The surface covered by the binder lies on the CRM domain-containing protein from Thermofilaceae, of which the chain studied may be only one domain. It joins the faces of several helices to the loops beside them, so that apolar patches sit among many charged side chains. The binder is an antibody Fv, with a heavy chain (HC) and a light chain (LC). Every structure and every binding outcome below is computed; none is measured.

Target sequence: MRGGSRLRKLLRLPQGFITARTTSQTMSSSVFQRKDVPVVNVGKKGLDEGVIEEINNILESRGIVKVKLLKNFRETYGLSPEEVAVIISQRLGAEILGVRGFVIAFRKRRAA
Starting binder, HC then LC: VH: EVQLLESGGGLEQPGGSLRLSCVVSGFSFKTYMMNWVRQAPGKGLEWVAIIMHNASERYHADSVKGRFTISRDDSKNTLFLQMNNLRAEDTAVYYCTTPLGIVRGKTWPFWGQGTLVTVSS VL: DIVMTQSPLSLPVSPGEPASISCRSTQSLSSNLFNLLDWYLQKPGQSPQLLIYLASKRASGVPDRFSGSGSGTYFTLKISRVEAEDFGVYYCVQKDVGQSTFGQGTKLEIK

Predicted structure:
């Protein structure tokens, strides 16, 4: 949440995606219905370097990505979609748009 | 095995400079954002700075803004903290840390052992 | 800015007794998806180690005597039976993209 003050424009104050509560809620339905958003499937190999690089490349080139946690990922690692969303967000600085079932949507973080 | 090894601490005078390094191994450094956190003797933990995975953005605590600069060299798997215009209140153990991550199916952040910076006349 | 306030700041406890530590924030930490709060233990002479993330999830290798709960502005860490290795300083940490904020610490010490 961001006040309008330039003095506290550390702006980067969570305004862009750090008001995540509101931003995530308002974006979540529409992004999951869009078929033009790339999907990265995450399976038994988990969030290995290749998967992370693929997610990052799509975020850099398209600005938006969905990550689908396949059944064998869920059975192998036991991580909730919320845990995975935070891990990816904190690893790449990506903004979480929402979670629907086992699909997580991310947007490229805007420069503060 | 994941390792974070801080170095570059030491004794310095007020107004002086130091450069801290954190050499990272055991994971793909270039894909992680990285932090510096410090702890003054007998005091609690204080976040100092963060740098994004490709150095596209960096942020510093107000207490060090304009004096300290976080940076990274992904080719050397090394995180840096350039510390200028040091003050006595900068005396602390400095840790480099990772965000939450997955290594071999387990989640954790990693912390180094820390490097001591002492600023006194 | 968010301020994290821990209570108590010092907690004398005999081994085998329960312990409870609270952490309050000046602003809600919850989103519709997560509570972005962690708990760390720093044992004497050691680096901090993660105990709890997302307010309630135990990190790898953390015994089940540790539990976290809470949402919004109020969070609690509980130890059901304090063991000798549990003494040290406990920190709550608000995690946000761009910066983290630590509580002042709670020293768990032998009564």
């Amino acid at each position: 949440m961001r006040g309008g003050s330039r003095l506290r424009k550390l702006l980067r104050l969570p305004q862009g995606f750090i008001t995540a509560r509101t931003t995530s809620q308002t974006m979540s339905s529409s992004v999951f219905q869009r078929k033009d958003v790339p999907v990265v499937n995450v399976g038994k190999k988990g969030l290995d370097e290749g998967v992370i690089e693929e997610i990052n490349n799509i975020l850099e080139s398209r600005g938006i990505v969905k990550v689908k946690l396949l059944k064998n990922f869920r059975e192998t690692y036991g991580l909730s979609p919320e845990e995975v969303a935070v891990i990816i967000s904190q690893r790449l600085g990506a903004e979480i748009l929402g979670v629907r079932g086992f699909v997580i949507a991310f947007r490229k973080r805007r420069a503060a | 095995e994941v390792q974070l090894l801080e170095s570059g601490g030491g004794l310095e005078q007020p107004g002086g400079s130091l450069r801290l390094s954190c050499v990272v191994s055991g994971f793909s450094f270039k894909t992680y954002m990285m932090n510096w956190v410090r702890q003054a003797p007998g005091k609690g933990l204080e976040w100092v700075a963060i740098i994004m995975h490709n150095a596209s953005e960096r942020y510093h605590a107000d207490s060090v803004k304009g004096r300290f600069t976080i940076s990274r060299d992904d080719s050397k798997n090394t995180l840096f903290l350039q510390m200028n215009n040091l003050r006595a209140e900068d005396t602390a153990v400095y840790y480099c840390t990772t965000p939450l991550g997955i290594v071999r199916g387990k989640t954790w952040p990693f912390w180094g052992q820390g490097t001591l910076v002492t600023v006194s006349s | 800015d968010i301020v994290m306030t821990q209570s108590p700041l010092s907690l004398p406890v005999s081994p085998g007794e329960p312990a409870s530590i609270s952490c309050r924030s000046t602003q809600s930490l919850s989103s519709n998806l997560f509570n972005l709060l962690d708990w760390y233990l720093q044992k004497p002479g050691q680096s901090p180690q993660l105990l709890i993330y997302l307010a309630s999830k135990r990190a790898s290798g953390v015994p089940d005597r540790f539990s976290g709960s809470g949402s919004g502005t109020y969070f609690t860490l509980k130890i059901s039976r304090v063991e000798a290795e549990d003494f040290g300083v406990y920190y709550c940490v608000q995690k946000d993209v761009g910066q983290s904020t630590f509580g002042q610490g709670t020293k768990l010490e032998i009564k």

Residues are numbered sequentially along each chain as shown, not by an antibody scheme. In the starting model, HC Thr31, Tyr32 and Met33 meet target Arg91 and its neighbours, HC Glu57 forms a salt bridge with target Arg109, and HC Ile102 rests against target Leu47 and Ile87. The LC lies along the helix carrying target Glu82, Glu83 and Val86. This starting design is the first template.

The first candidate carries two LC mutations, leucine in place of Asn32 and methionine in place of Asp96. Asn32 makes only marginal contact with target Arg21 and Gln25, and Asp96 has no lasting partner. On the target, the pair is a probable impairment by prediction, and the template stands. The model does not place either new side chain reliably. Both mutations exchange a polar residue for an apolar one, which may suit this polar edge poorly, but their effects cannot be separated.

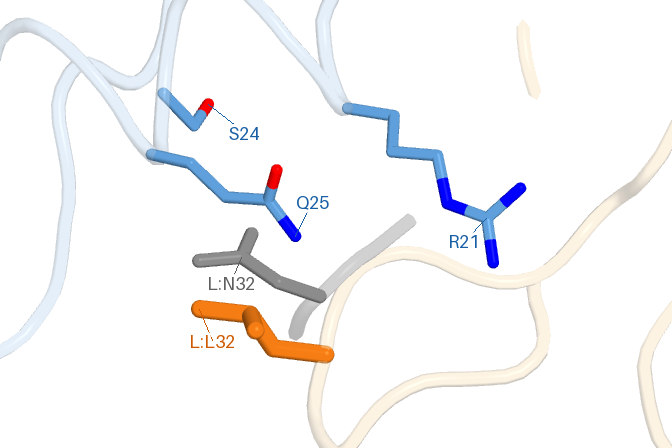
Leucine (orange) in place of LC Asn32 (gray), laid onto the earlier pose, with target Arg21, Ser24 and Gln25 in blue. These views use one predicted model apiece and draw its polar contacts as dashes; the text goes by what most predictions agree on, which may be fewer bonds.

The next candidate has tryptophan in place of LC Leu33, which packs against target Gly98 and Val99. It is predicted to be a looser binder than the template, which is kept. No dependable placement emerges for the indole; its bulk is possibly too great for the space leucine fills.

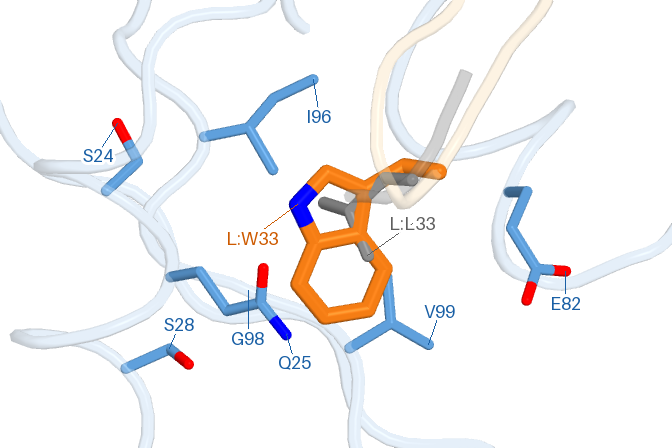
Tryptophan in place of LC Leu33, with target Ser24, Gln25, Ser28, Glu82, Ile96, Gly98 and Val99.

What is modelled next is threonine in place of HC Met33, whose side chain lies on target Gln90 while its backbone pairs with that of target Arg91. The mutation appears to enhance binding, by prediction, and the candidate becomes the template. The backbone pairing survives, and the threonine side chain adds a hydrogen bond to the backbone of Arg91. A small polar side chain probably suits this exposed backbone better than methionine, even though HC Tyr59 loses its hydrogen bond to target Arg109 as the pose shifts.

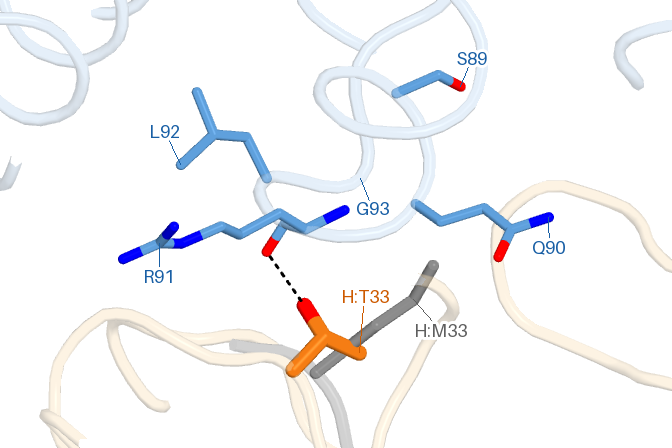
Threonine in place of HC Met33, with target Ser89, Gln90, Arg91, Leu92 and Gly93.

At LC Lys57, which lies against target Glu83, the mutation is histidine. In our computational screen, this candidate is predicted to weaken binding, and the template is unchanged. The histidine has no trustworthy placement. Lysine's full positive charge is likely the better match for a glutamate, since histidine is mostly neutral at physiological pH.

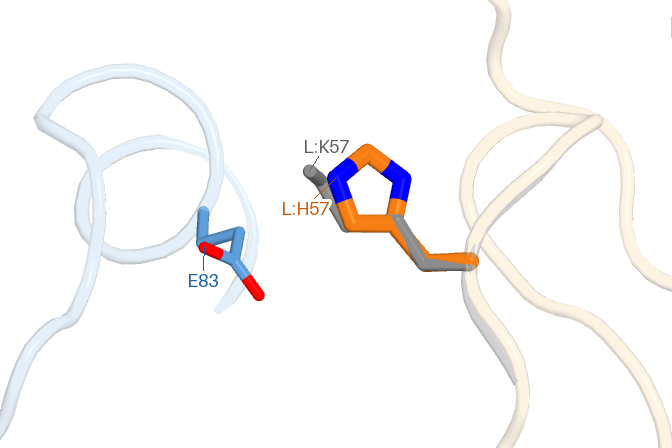
Histidine in place of LC Lys57, laid onto the earlier pose, with target Glu83.

Tyrosine in place of LC Phe34 alters a side chain that packs on target Glu82, Ala85, Val86, Ile96 and Val99. On the target, this is a probable wash by prediction, and the mutation is not carried forward. The tyrosine keeps only Val86, while elsewhere HC Tyr32 gains a hydrogen bond to target Glu49 and HC Thr31 loses one to Arg91. These gains and losses may offset one another.

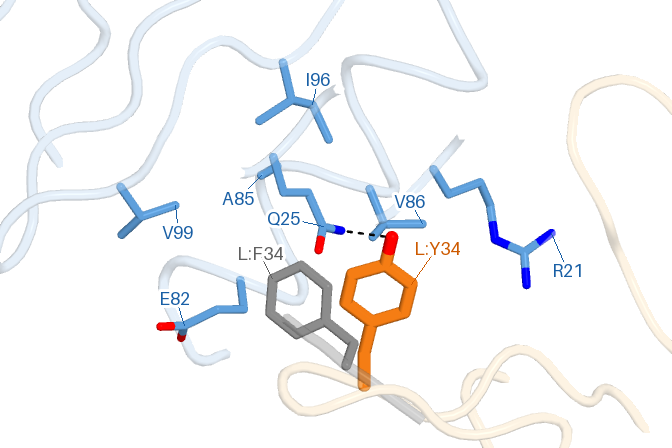
Tyrosine in place of LC Phe34, with target Arg21, Gln25, Glu82, Ala85, Val86, Ile96 and Val99.

Another candidate pairs asparagine in place of HC His53 with arginine in place of LC Asn32. His53 hydrogen-bonds to target Asn56 and packs on Asn56 and Leu92; LC Asn32 is still at the margin. The candidate is predicted to bind tighter than the template and replaces it. Asparagine, smaller but still polar, retains the hydrogen bond and the contact with Leu92, whereas the arginine finds no steady partner. Which mutation brings the gain remains unresolved.

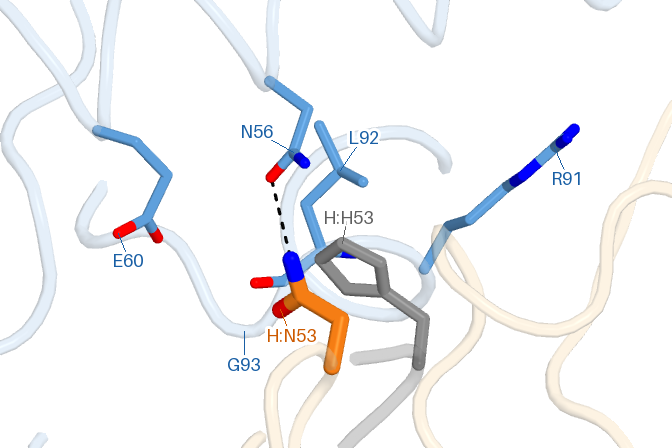
Asparagine in place of HC His53, with target Asn56, Glu60, Arg91, Leu92 and Gly93.

What is modelled now is serine in place of LC Asp96, which in the new template packs on target Phe17. By prediction it appears to leave binding unaffected, and the template stays. Serine touches nothing steadily, although HC Ser28 gains a hydrogen bond to target Glu53. The aspartate's contact with Phe17 probably contributes little.

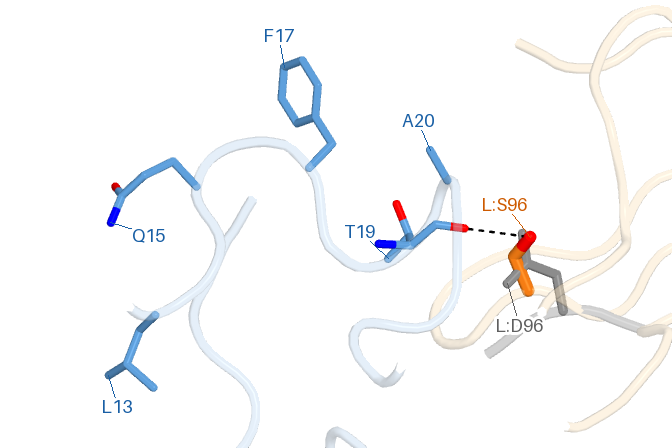
Serine in place of LC Asp96, with target Leu13, Gln15, Phe17, Thr19 and Ala20.

Phenylalanine in place of HC Tyr32 removes a hydroxyl from a residue that both hydrogen-bonds to target Arg91 and packs on it. In our computational screen, the mutation is predicted to leave binding unchanged, and it is not adopted. The hydrogen bond disappears but the packing persists, which suggests that the aromatic ring matters more here than the hydroxyl.

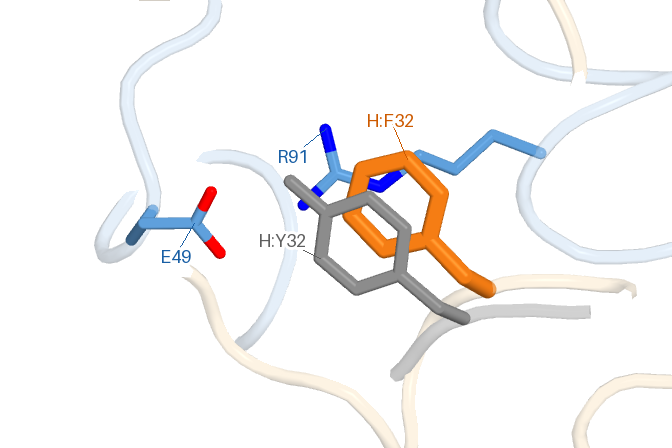
Phenylalanine in place of HC Tyr32, with target Glu49 and Arg91.

Leucine in place of HC Thr31 affects another hydrogen bond to target Arg91. On the target, it is a probable wash by prediction, so the template remains. The leucine packs instead on Glu49, Ile52 and Glu53, while HC Glu57 and Tyr59 lose their polar contacts with Arg109. New apolar contact may compensate for the lost polar ones.

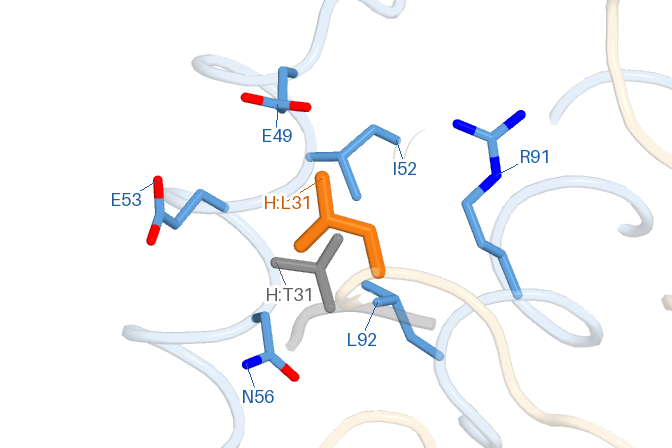
Leucine in place of HC Thr31, with target Glu49, Ile52, Glu53, Asn56, Arg91 and Leu92.

In the LC, tyrosine in place of Leu54 replaces a side chain that packs on target Glu83 and Val86. The candidate is predicted to bind more loosely than the template, which is retained. Tyrosine hydrogen-bonds to the backbone of Glu83 but no longer reaches Val86, and HC Pro99 loses its contact with Gln90. A compact apolar side chain probably fits better beside Val86.

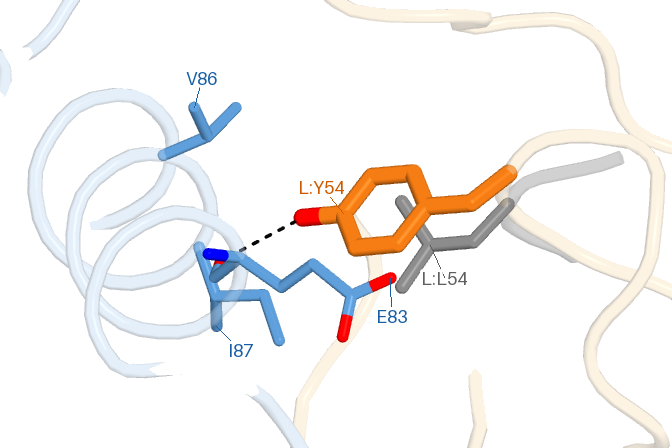
Tyrosine in place of LC Leu54, with target Glu83, Val86 and Ile87.

What is modelled at HC Val103, which only grazes target Leu47, is a change to serine. It appears to enhance binding greatly, by prediction, and the candidate becomes the template. The serine side chain hydrogen-bonds to the backbone of target Lys45 and packs on Asp48, and the backbone of HC Ile102 now pairs with that of Leu47. A small polar residue likely suits this polar loop better than valine.

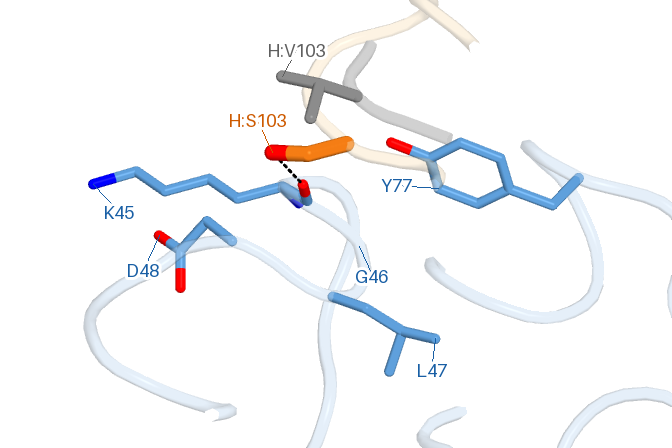
Serine in place of HC Val103, with target Lys45, Gly46, Leu47, Asp48 and Tyr77.

LC Phe34, now packed on target Glu82 and Val86, is next changed to valine. In our computational screen, this mutation is predicted to strengthen binding, and it enters the template. Valine still packs on both residues and also meets Glu83. A smaller apolar side chain seems sufficient here, and the larger aromatic ring unnecessary.

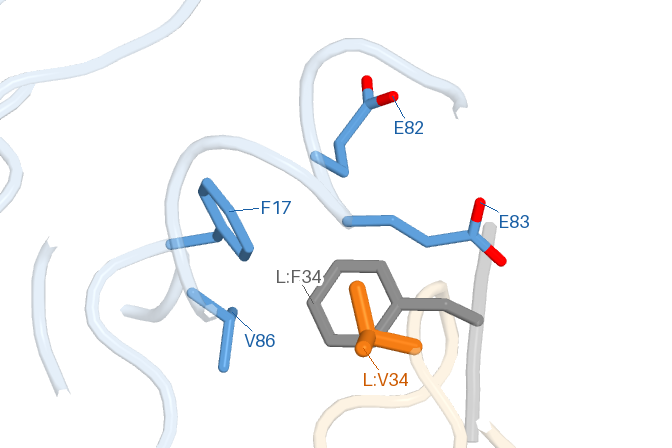
Valine in place of LC Phe34, with target Phe17, Glu82, Glu83 and Val86.

Arginine in place of HC Lys30 acts on a residue without a steady partner. On the target, it is a probable wash by prediction, and the template is kept. The arginine forms a salt bridge with target Glu53, yet lysine already brings the same charge to this region, which may be why little changes.

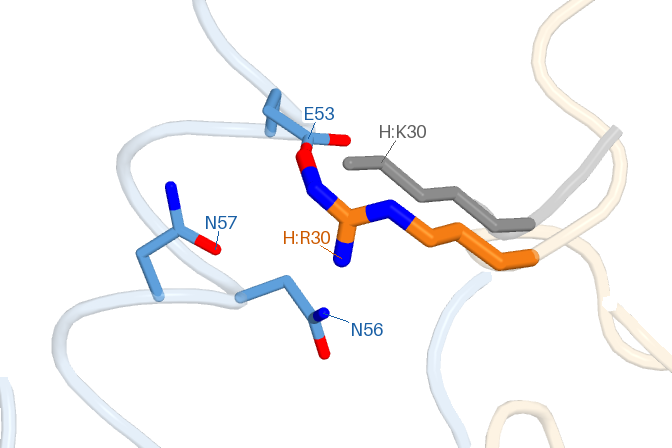
Arginine in place of HC Lys30, with target Glu53, Asn56 and Asn57.

Tyrosine in place of HC Ile102 alters a residue that packs on target Tyr77 and pairs through its backbone with Leu47. The candidate is predicted to be a far looser binder than the template, which stands. Tyrosine packs on Tyr77, Leu79 and Ile87, but the backbone pairing is lost, as are the hydrogen bonds of HC Ser103 and Arg104 to Lys45. The larger side chain probably displaces the loop.

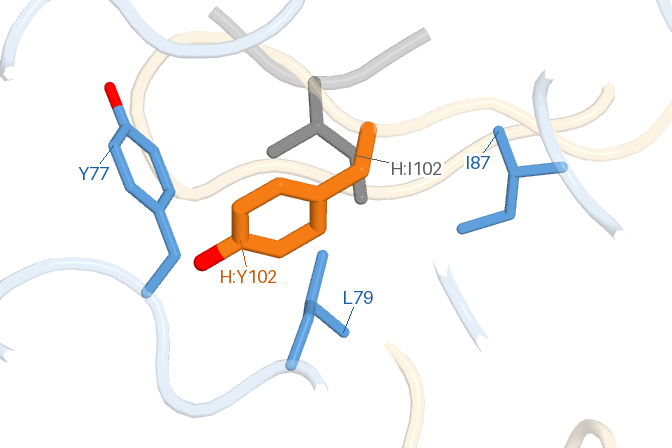
Tyrosine in place of HC Ile102, with target Tyr77, Leu79 and Ile87.

What is modelled here is arginine in place of HC Lys30 together with asparagine in place of HC Pro99, which packs on target Arg91. The pair appears to impair binding severely, by prediction, and is not adopted. Arg30 again bridges to Glu53, and Asn99 hydrogen-bonds to the backbone of Gln90. Since arginine alone is neutral, suspicion falls on the asparagine. The contacts do not explain the loss; proline's rigidity may matter.

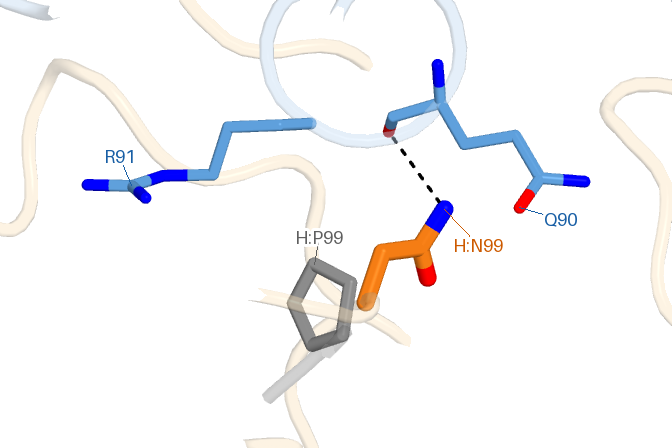
Asparagine in place of HC Pro99, with target Gln90 and Arg91.

The best design overall is therefore the template that carries valine at LC 34, predicted to bind far better than the starting design.

Final binder, HC then LC: VH: EVQLLESGGGLEQPGGSLRLSCVVSGFSFKTYTMNWVRQAPGKGLEWVAIIMNNASERYHADSVKGRFTISRDDSKNTLFLQMNNLRAEDTAVYYCTTPLGISRGKTWPFWGQGTLVTVSS VL: DIVMTQSPLSLPVSPGEPASISCRSTQSLSSRLVNLLDWYLQKPGQSPQLLIYLASKRASGVPDRFSGSGSGTYFTLKISRVEAEDFGVYYCVQKDVGQSTFGQGTKLEIK

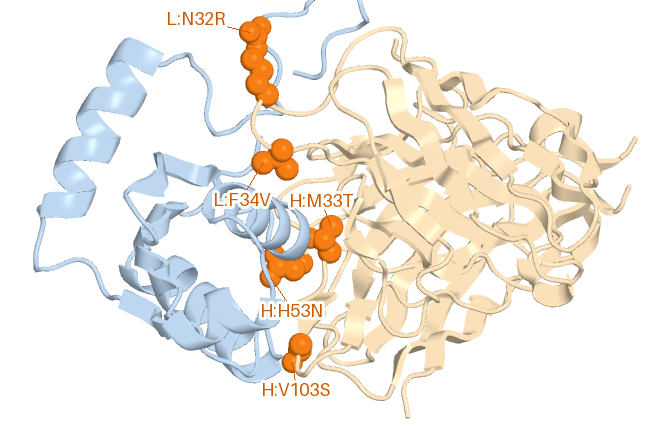
The whole final complex, with the target pale blue, the binder pale orange and the side chains that differ from the start as orange spheres.

The predictions favor a binder that treats this surface as several distinct patches. Around target Arg91, they favor a small polar residue at HC 33 and an aromatic ring at HC 32, with or without its hydroxyl; HC 31 tolerates either threonine or leucine. Beside the loop of Lys45 to Asp48, serine at HC 103 and isoleucine at HC 102 support a network of backbone hydrogen bonds, which a bulky residue at 102 appears to disrupt. Proline at HC 99 is best kept. Along the helix of Glu82 to Val86, the LC wants compact apolar side chains at 33, 34 and 54 and a lysine at 57 facing Glu83; tryptophan at 33 and tyrosine at 54 are best avoided, while tyrosine at 34 merely brings no gain. Asparagine at HC 53 and arginine at LC 32 are favored only as a pair. At the margins, extra charge contacts at HC 30 or a serine at LC 96 change little, and apolar residues at LC 32 and 96 together are disfavored.